# Mutations in a nanobody designed against a Bacillota thioesterase-like protein

The target is a fluoroacetyl-CoA-specific thioesterase-like domain-containing protein from Bacillota.

Target sequence: MKTAVGEVQGEALTLVNTTNTAIAAESGSLPVLGTPFMLALMEKATCEAVADLLENDETTVGTAMNITHIKASAIGEVITAKAILTEVDGRKLTFHVTARNDKNELVGSGTVERFVVLAEKFLRKVEGK

Starting nanobody, numbered sequentially along the chain: EVQLVESGGGLVQAGGSLRLSCAASGRTSSIRVMGWFRQAPGKERTFVARIYTKSGKTYYADSVKGRFTISRDNAKNTVYLQMNSLKPEDTAIYYCAALTLSSSEGGSTYWGQGTQVTVSS

Predicted starting complex, target first:
């Protein structure tokens, strides 16, 4: 384990349906889990992993993702993403992420980076205030 | 920076108990989680337990659930590991660890120097 305090991790589930397919994402033409939606599920897992590390005025924003999607998932399948915090470097958090189906087969994996920010201050900068 | 100092290790007979302490000093206000790892001779350092400073949530390795309890004294920035029903396989150097994080100063991980626990059969 590369983190100092054990397996800091999170997970998220989704059901593959007509709202999260490649067709729905406009990222492909088949009725299978869209890669953008698998990545979104992985990011949700990273948010869950970090939630207990944050104070009330803090959040994280995604800054980089490098993932592979190696197995298609049909409508009706349940997909679980898991995220494990692997590195803390200043405000940058790096996660190893996986997604698996209900047969426990790997459908995707990779890395996600998130950055710790003050929520209100970050929004003011984005909005030009 | 954060300094961590462990204490409470020693020699104990199987079935006995020990209580480890880890005192944090320095810039302790940014500590978000503290925990314990252990390293047996010739093996990698492995997770034992952690406690989150905000929520107080605790997590344990399967091998110690029900026997070990992590707790924290917020006033003294000290965590404890109460180890009951000790077994020879619990023999290891026990390390305290802390994770710091803040939006202004960032974060890092910190380790103590370790304290030896030896459980004789």

None of these binders was made or assayed, and all structures and binding effects are computed predictions.

## S104T

The first variant models S104T, which appears to leave predicted binding unaffected. In the binder's CDR3, serine and threonine alike only graze target Arg91, so the added methyl group gains no new partner. The starting design remains the incumbent.

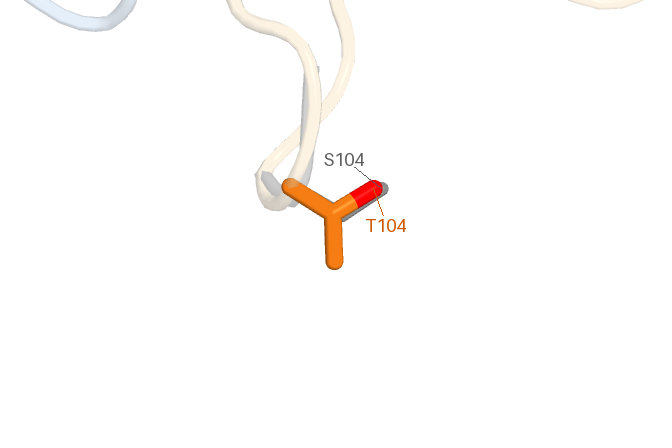
S104T, with no target residue close enough to draw; close-ups show the old side chain in gray, the new one in orange and target residues in blue. Only one of the repeated predictions is pictured each time, with dashes for its possible hydrogen bonds; some don't hold up in repeat predictions, and the text doesn't count them.

## S103N

Placed in the incumbent, S103N leaves predicted binding where it was. Ser103, in CDR3, hydrogen-bonds through its backbone to target Arg91 and lies against target Val117 and Leu118. Asparagine rests on Arg91 and Leu118 but loses the hydrogen bond and the Val117 contact. The exchange brings no net gain and is not kept.

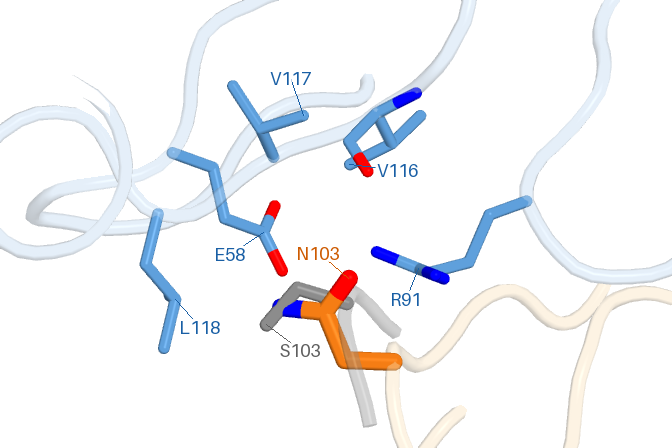
S103N beside target Glu58, Arg91, Val116, Val117 and Leu118.

## Y52R, K54Y, S103Q and Y110R

With Y52R, K54Y, S103Q and Y110R applied, binding is expected to be much reduced. The variant cannot be placed reliably on the target, so only the old contacts are informative. In CDR2, Tyr52 lies against target Asp52 and Leu53, while Lys54 hydrogen-bonds to target Asn56 and the Leu54 backbone. In CDR3, Ser103 is engaged but Tyr110 has no consistent partner. Disturbing both loops may explain the loss, though no single mutation can be blamed. All four are discarded.

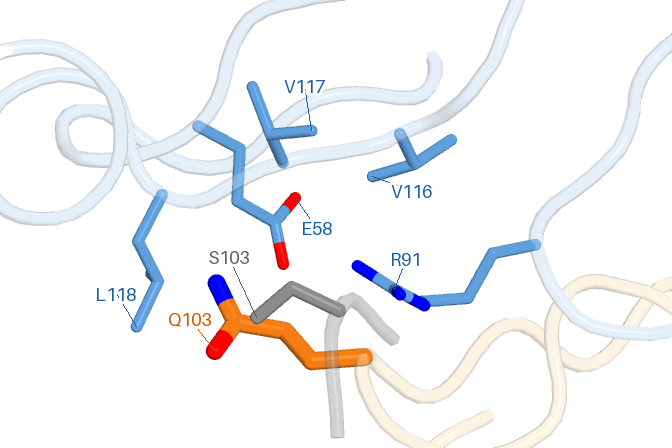
S103Q, with the variant overlaid on the earlier design's pose, near target Glu58, Arg91 and Val116 to Leu118.

## S103A

Variant S103A behaves in the prediction as an improved binder. The backbone hydrogen bond at this position moves from target Arg91 to Glu58. Alanine keeps the contacts with target Val117 and Leu118 and adds Glu58 and Val116. A small nonpolar side chain probably settles against this largely hydrophobic strand more readily than serine or the larger, polar asparagine. This variant becomes the incumbent.

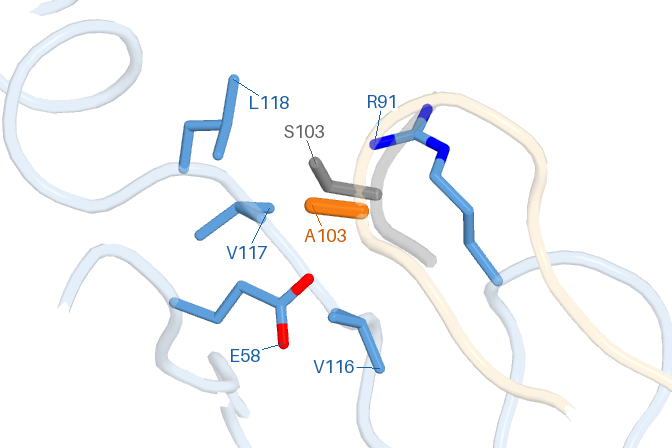
S103A among target Glu58, Arg91, Val116, Val117 and Leu118.

## G35D, K54L, A97F and T109N

Introducing G35D, K54L, A97F and T109N gives no appreciable shift in predicted binding. Binder Leu54 cannot make lysine's hydrogen bonds and instead leans on target Leu54 and Glu55. The other mutations face the target's N-terminal loop. Asp35 in CDR1 brushes Gly6, where glycine brushed Val5. In CDR3, Phe97 adds Gly6 to alanine's Val5 contact, and Asn109 touches Val5 where threonine touched Ala4.

Elsewhere, binder Arg50 gains a hydrogen bond to the target Gly6 backbone and binder Leu101 reaches target Leu93, but binder Leu99 leaves target Val5. Gains and losses may cancel, and the incumbent stands.

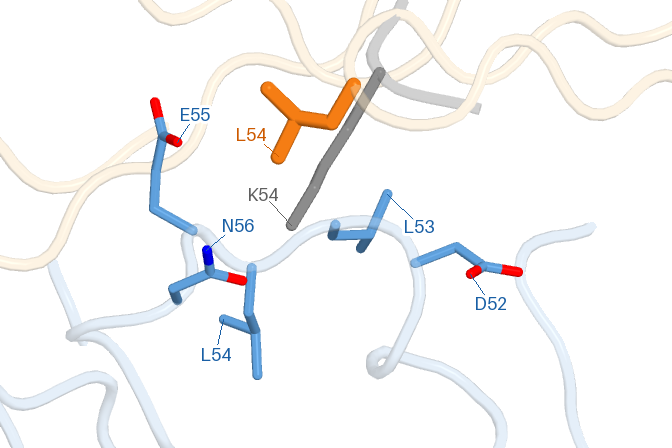
K54L alongside target residues Asp52 to Asn56.

## R50T, K57S, L99F and S108G

Taken together, R50T, K57S, L99F and S108G give a nanobody that is predicted to bind less tightly than the incumbent. Both CDR2 mutations shorten a long, basic side chain. Thr50 loses arginine's hydrogen bond to the target Glu7 backbone and its packing with Glu7 and Val8, while Ser57 loses the salt bridge to target Asp52. In CDR3, Phe99 adds target Leu53 and Leu85 to leucine's contacts with Val5 and Val88, and Gly108 gives up a faint contact with Val88.

Binder Ser55 gains a hydrogen bond to target Asp52, and binder Leu101 meets target Leu93. However, binder Arg32 loses its salt bridge to target Glu58, and binder Lys54 its hydrogen bond to target Asn56. The polar losses plausibly outweigh the added packing, although none is isolated. The variant is dropped.

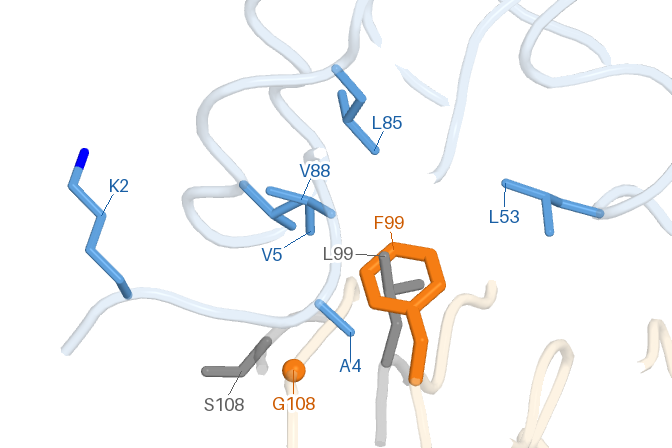
L99F and S108G near target Ala4, Val5, Leu53, Leu85 and Val88.

## G35P

Modeled here is G35P, which appears to impair predicted binding. Where glycine skims target Val5, proline presses against Gly6. Binder Lys54 gains contact with target Glu55, while binder Thr109 loses target Ala4. These small changes do not readily explain the decline. Since aspartate was tolerated here in combination, proline's rigid ring and missing backbone NH are likelier causes than size alone. Gly35 stays.

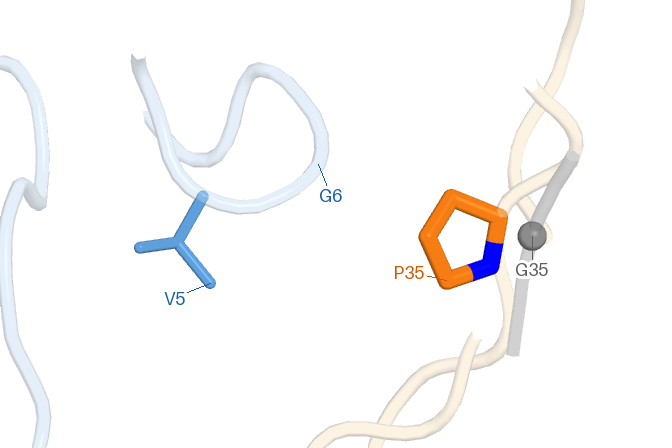
G35P next to target Val5 and Gly6.

## K54R

In the incumbent, K54R leaves modeled binding essentially unchanged. Arginine exchanges lysine's hydrogen bonds to target Asn56 and the Leu54 backbone for packing and a salt bridge with Glu55. This target loop seems to offer a basic side chain alternative partners of similar value. The mutation is not adopted at this step.

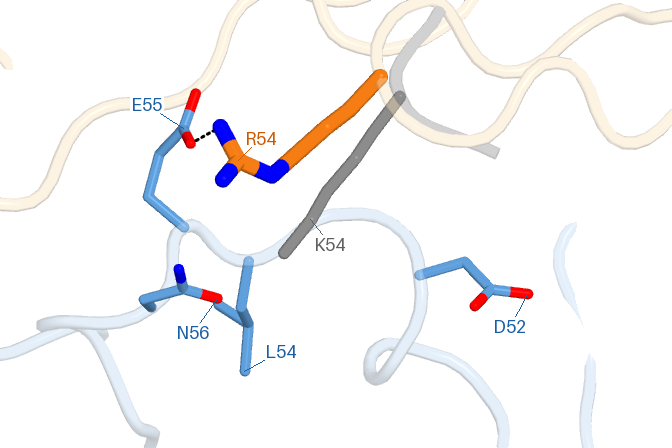
K54R with target Asp52, Leu54, Glu55 and Asn56.

## R32Y, Y52R, L99Y and G107I

Once R32Y, Y52R, L99Y and G107I are applied, predicted binding falls sharply, and no dependable complex emerges. In the incumbent, Arg32 of CDR1 forms salt bridges with target Glu55 and Glu58 and hydrogen-bonds to the Leu53 backbone. Tyrosine lacks the charge for those bridges. Binder Tyr52 covers target Asp52 and Leu53, binder Leu99 meets target Val5 and Val88, and binder Gly107 pairs backbone to backbone with target Gly90. The mutations alter interface residues in every CDR, so their effects cannot be separated. None is retained.

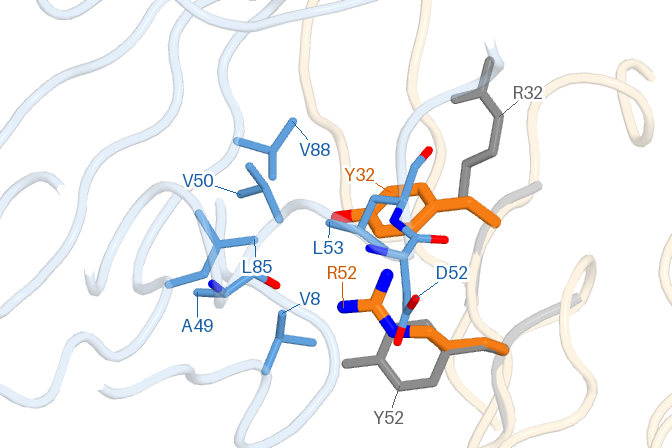
R32Y and Y52R, with the variant superimposed on the earlier design's pose, shown with target residues including Val8, Asp52 and Leu53.

## T53L

Variant T53L is predicted to behave much like the incumbent. Neither side chain at this CDR2 position makes lasting contact with the target, so the added hydrophobic surface apparently goes unused. The neighboring binder Lys54 trades its hydrogen bond to the target Leu54 backbone for a salt bridge with Glu55. Threonine is kept.

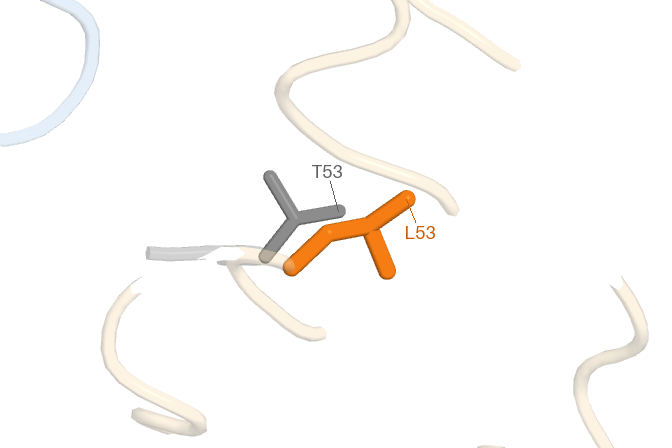
T53L, with no target residue near enough to be shown.

## R32L, L99F, G106S and G107M

Introducing R32L, L99F, G106S and G107M produces a large decline in predicted binding, with no trustworthy binding geometry. Leucine cannot reproduce the salt bridges of binder Arg32, and phenylalanine adds bulk beside target Val5 and Val88. Binder Gly106 lightly touches target Gly90 and Arg91, and replacing both it and Gly107 may hinder CDR3 from pairing with the Gly90 backbone. These explanations are not tested separately, and the incumbent is unchanged.

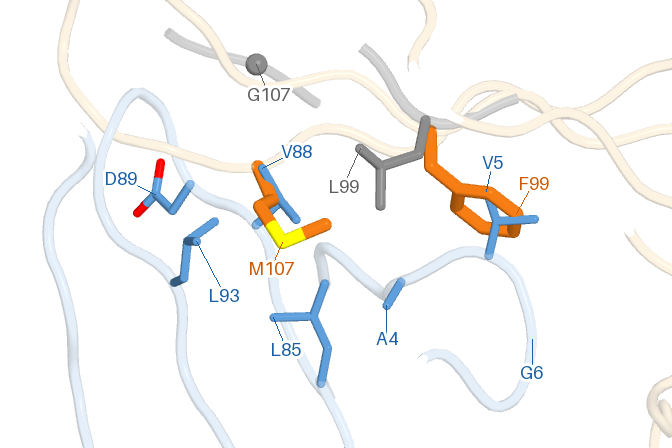
G107M and L99F, with the variant overlaid on the earlier design's pose, near target Val5, Leu85, Val88, Asp89 and Leu93.

## V33A

Taken alone, the V33A variant is predicted to bind the target more tightly than the incumbent. Val33, in CDR1, sits against target Val5 and Leu53, whereas alanine only brushes Leu53. Binder Leu99 now contacts target Leu53, and binder Leu101 no longer does. The smaller residue may give Leu99 room to fit this hydrophobic patch, though the contacts alone do not establish why that helps. The variant becomes the incumbent, carrying S103A and V33A.

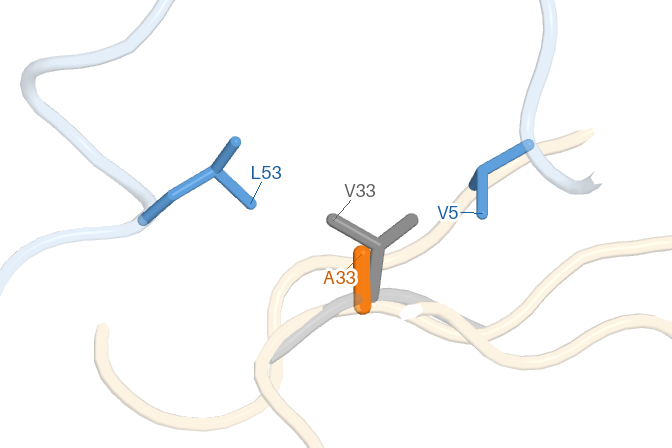
V33A with target Val5 and Leu53.

## S29F

Modeling S29F suggests that binding is unaffected. Neither serine nor phenylalanine at this CDR1 position holds a contact with the target, leaving the aromatic ring without a partner across the interface. The incumbent stands.

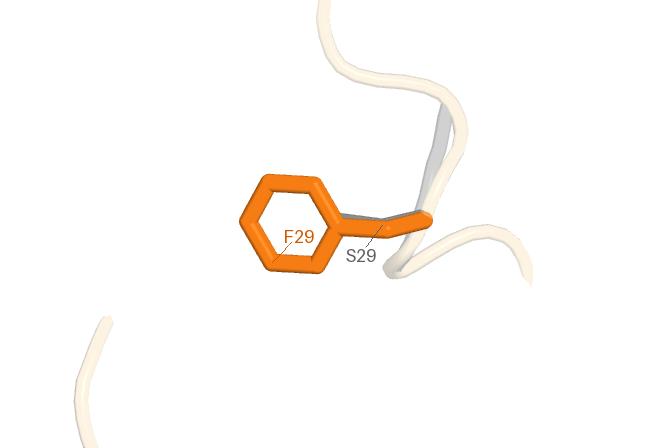
S29F, with no target residue within drawing range.

## S29F, K54R, Y59E and S104T

Combined in the incumbent, S29F, K54R, Y59E and S104T shift predicted binding favorably. Phe29 remains out of contact. Arg54 keeps lysine's hydrogen bond to target Asn56 and adds one to the Leu54 backbone. In CDR2, Glu59 grazes target Glu7 where tyrosine grazed Asp52. Thr104 rests against target Leu118, whereas serine had no steady partner. Meanwhile, binder Arg32 loses its salt bridge to target Glu55, and binder Lys57 packs less closely with target Asp52.

The new contacts at positions 54 and 104 may contribute. However, S29F, K54R and S104T were each neutral alone, the latter two in earlier incumbents, and Y59E is never tested alone. The gain therefore belongs to the set, which is carried forward whole.

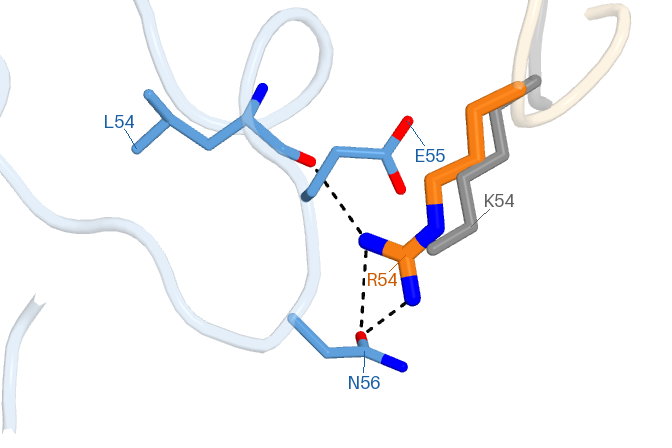
K54R beside target Leu54, Glu55 and Asn56.

## L99Y

With L99Y applied, binding is expected to be reduced. Leu99 spans target Val5, Leu53 and Val88. Tyrosine keeps Val5 and hydrogen-bonds to its backbone, but loses the other partners. Binder Thr104 and Thr109 also lose target Leu118 and Ala4, respectively, while binder Arg32 regains its salt bridge to target Glu55. The larger, polar ring probably fits the hydrophobic patch poorly and displaces CDR3. Leucine is retained.

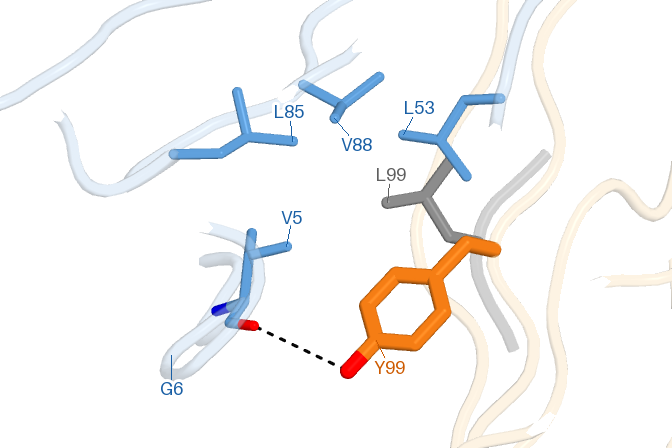
L99Y among target Val5, Gly6, Leu53, Leu85 and Val88.

## Final design and target preferences

The best design carries S29F, V33A, K54R, Y59E, S103A and S104T. It is predicted to bind far better than the starting nanobody, with a confidently modeled interface.

Final sequence: EVQLVESGGGLVQAGGSLRLSCAASGRTFSIRAMGWFRQAPGKERTFVARIYTRSGKTEYADSVKGRFTISRDNAKNTVYLQMNSLKPEDTAIYYCAALTLSATEGGSTYWGQGTQVTVSS

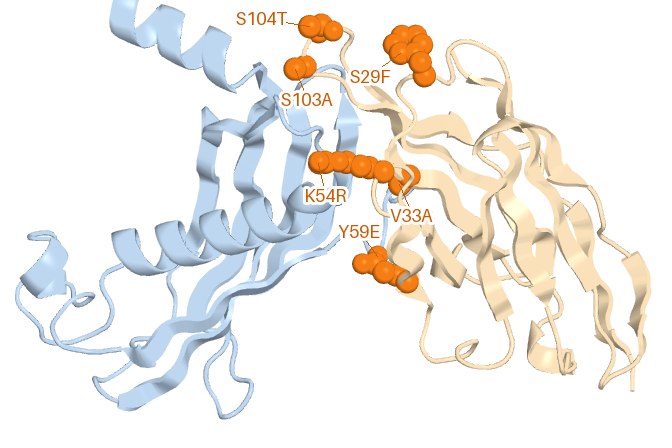
The final complex, with the target in pale blue, the binder in pale orange and side chains that differ from the start as orange spheres.

The predictions favor compact side chains against the target's hydrophobic surfaces. Binder Leu99 covers target Val5, Leu53 and Val88, apparently assisted by a small alanine at binder position 33. Binder Ala103 fits the target's Val116 to Leu118 strand, flanked by binder Leu101 and Thr104. Binder Phe37, Phe47, Thr109 and Trp111 line the target's N-terminal loop.

Around these surfaces, the models favor basic residues. Binder Arg32 pairs with target Glu58, binder Lys57 with target Asp52, and binder Arg50 with the backbone of target Gly6 and Glu7. Binder position 54 accepts lysine or arginine near target Asn56, and leucine in one combination. Binder Tyr52 against target Leu53 and binder Gly107 against target Gly90 also appear worth preserving, although they, like Arg32, Arg50 and Lys57, were replaced only alongside other residues.

The predictions disfavor proline at binder position 35, tyrosine at 99, and the combinations that remove Arg32, Arg50 or Tyr52 together with other interface residues. Adding hydrophobic bulk alone at binder positions 29 or 53, which do not engage the target, offers no predicted benefit.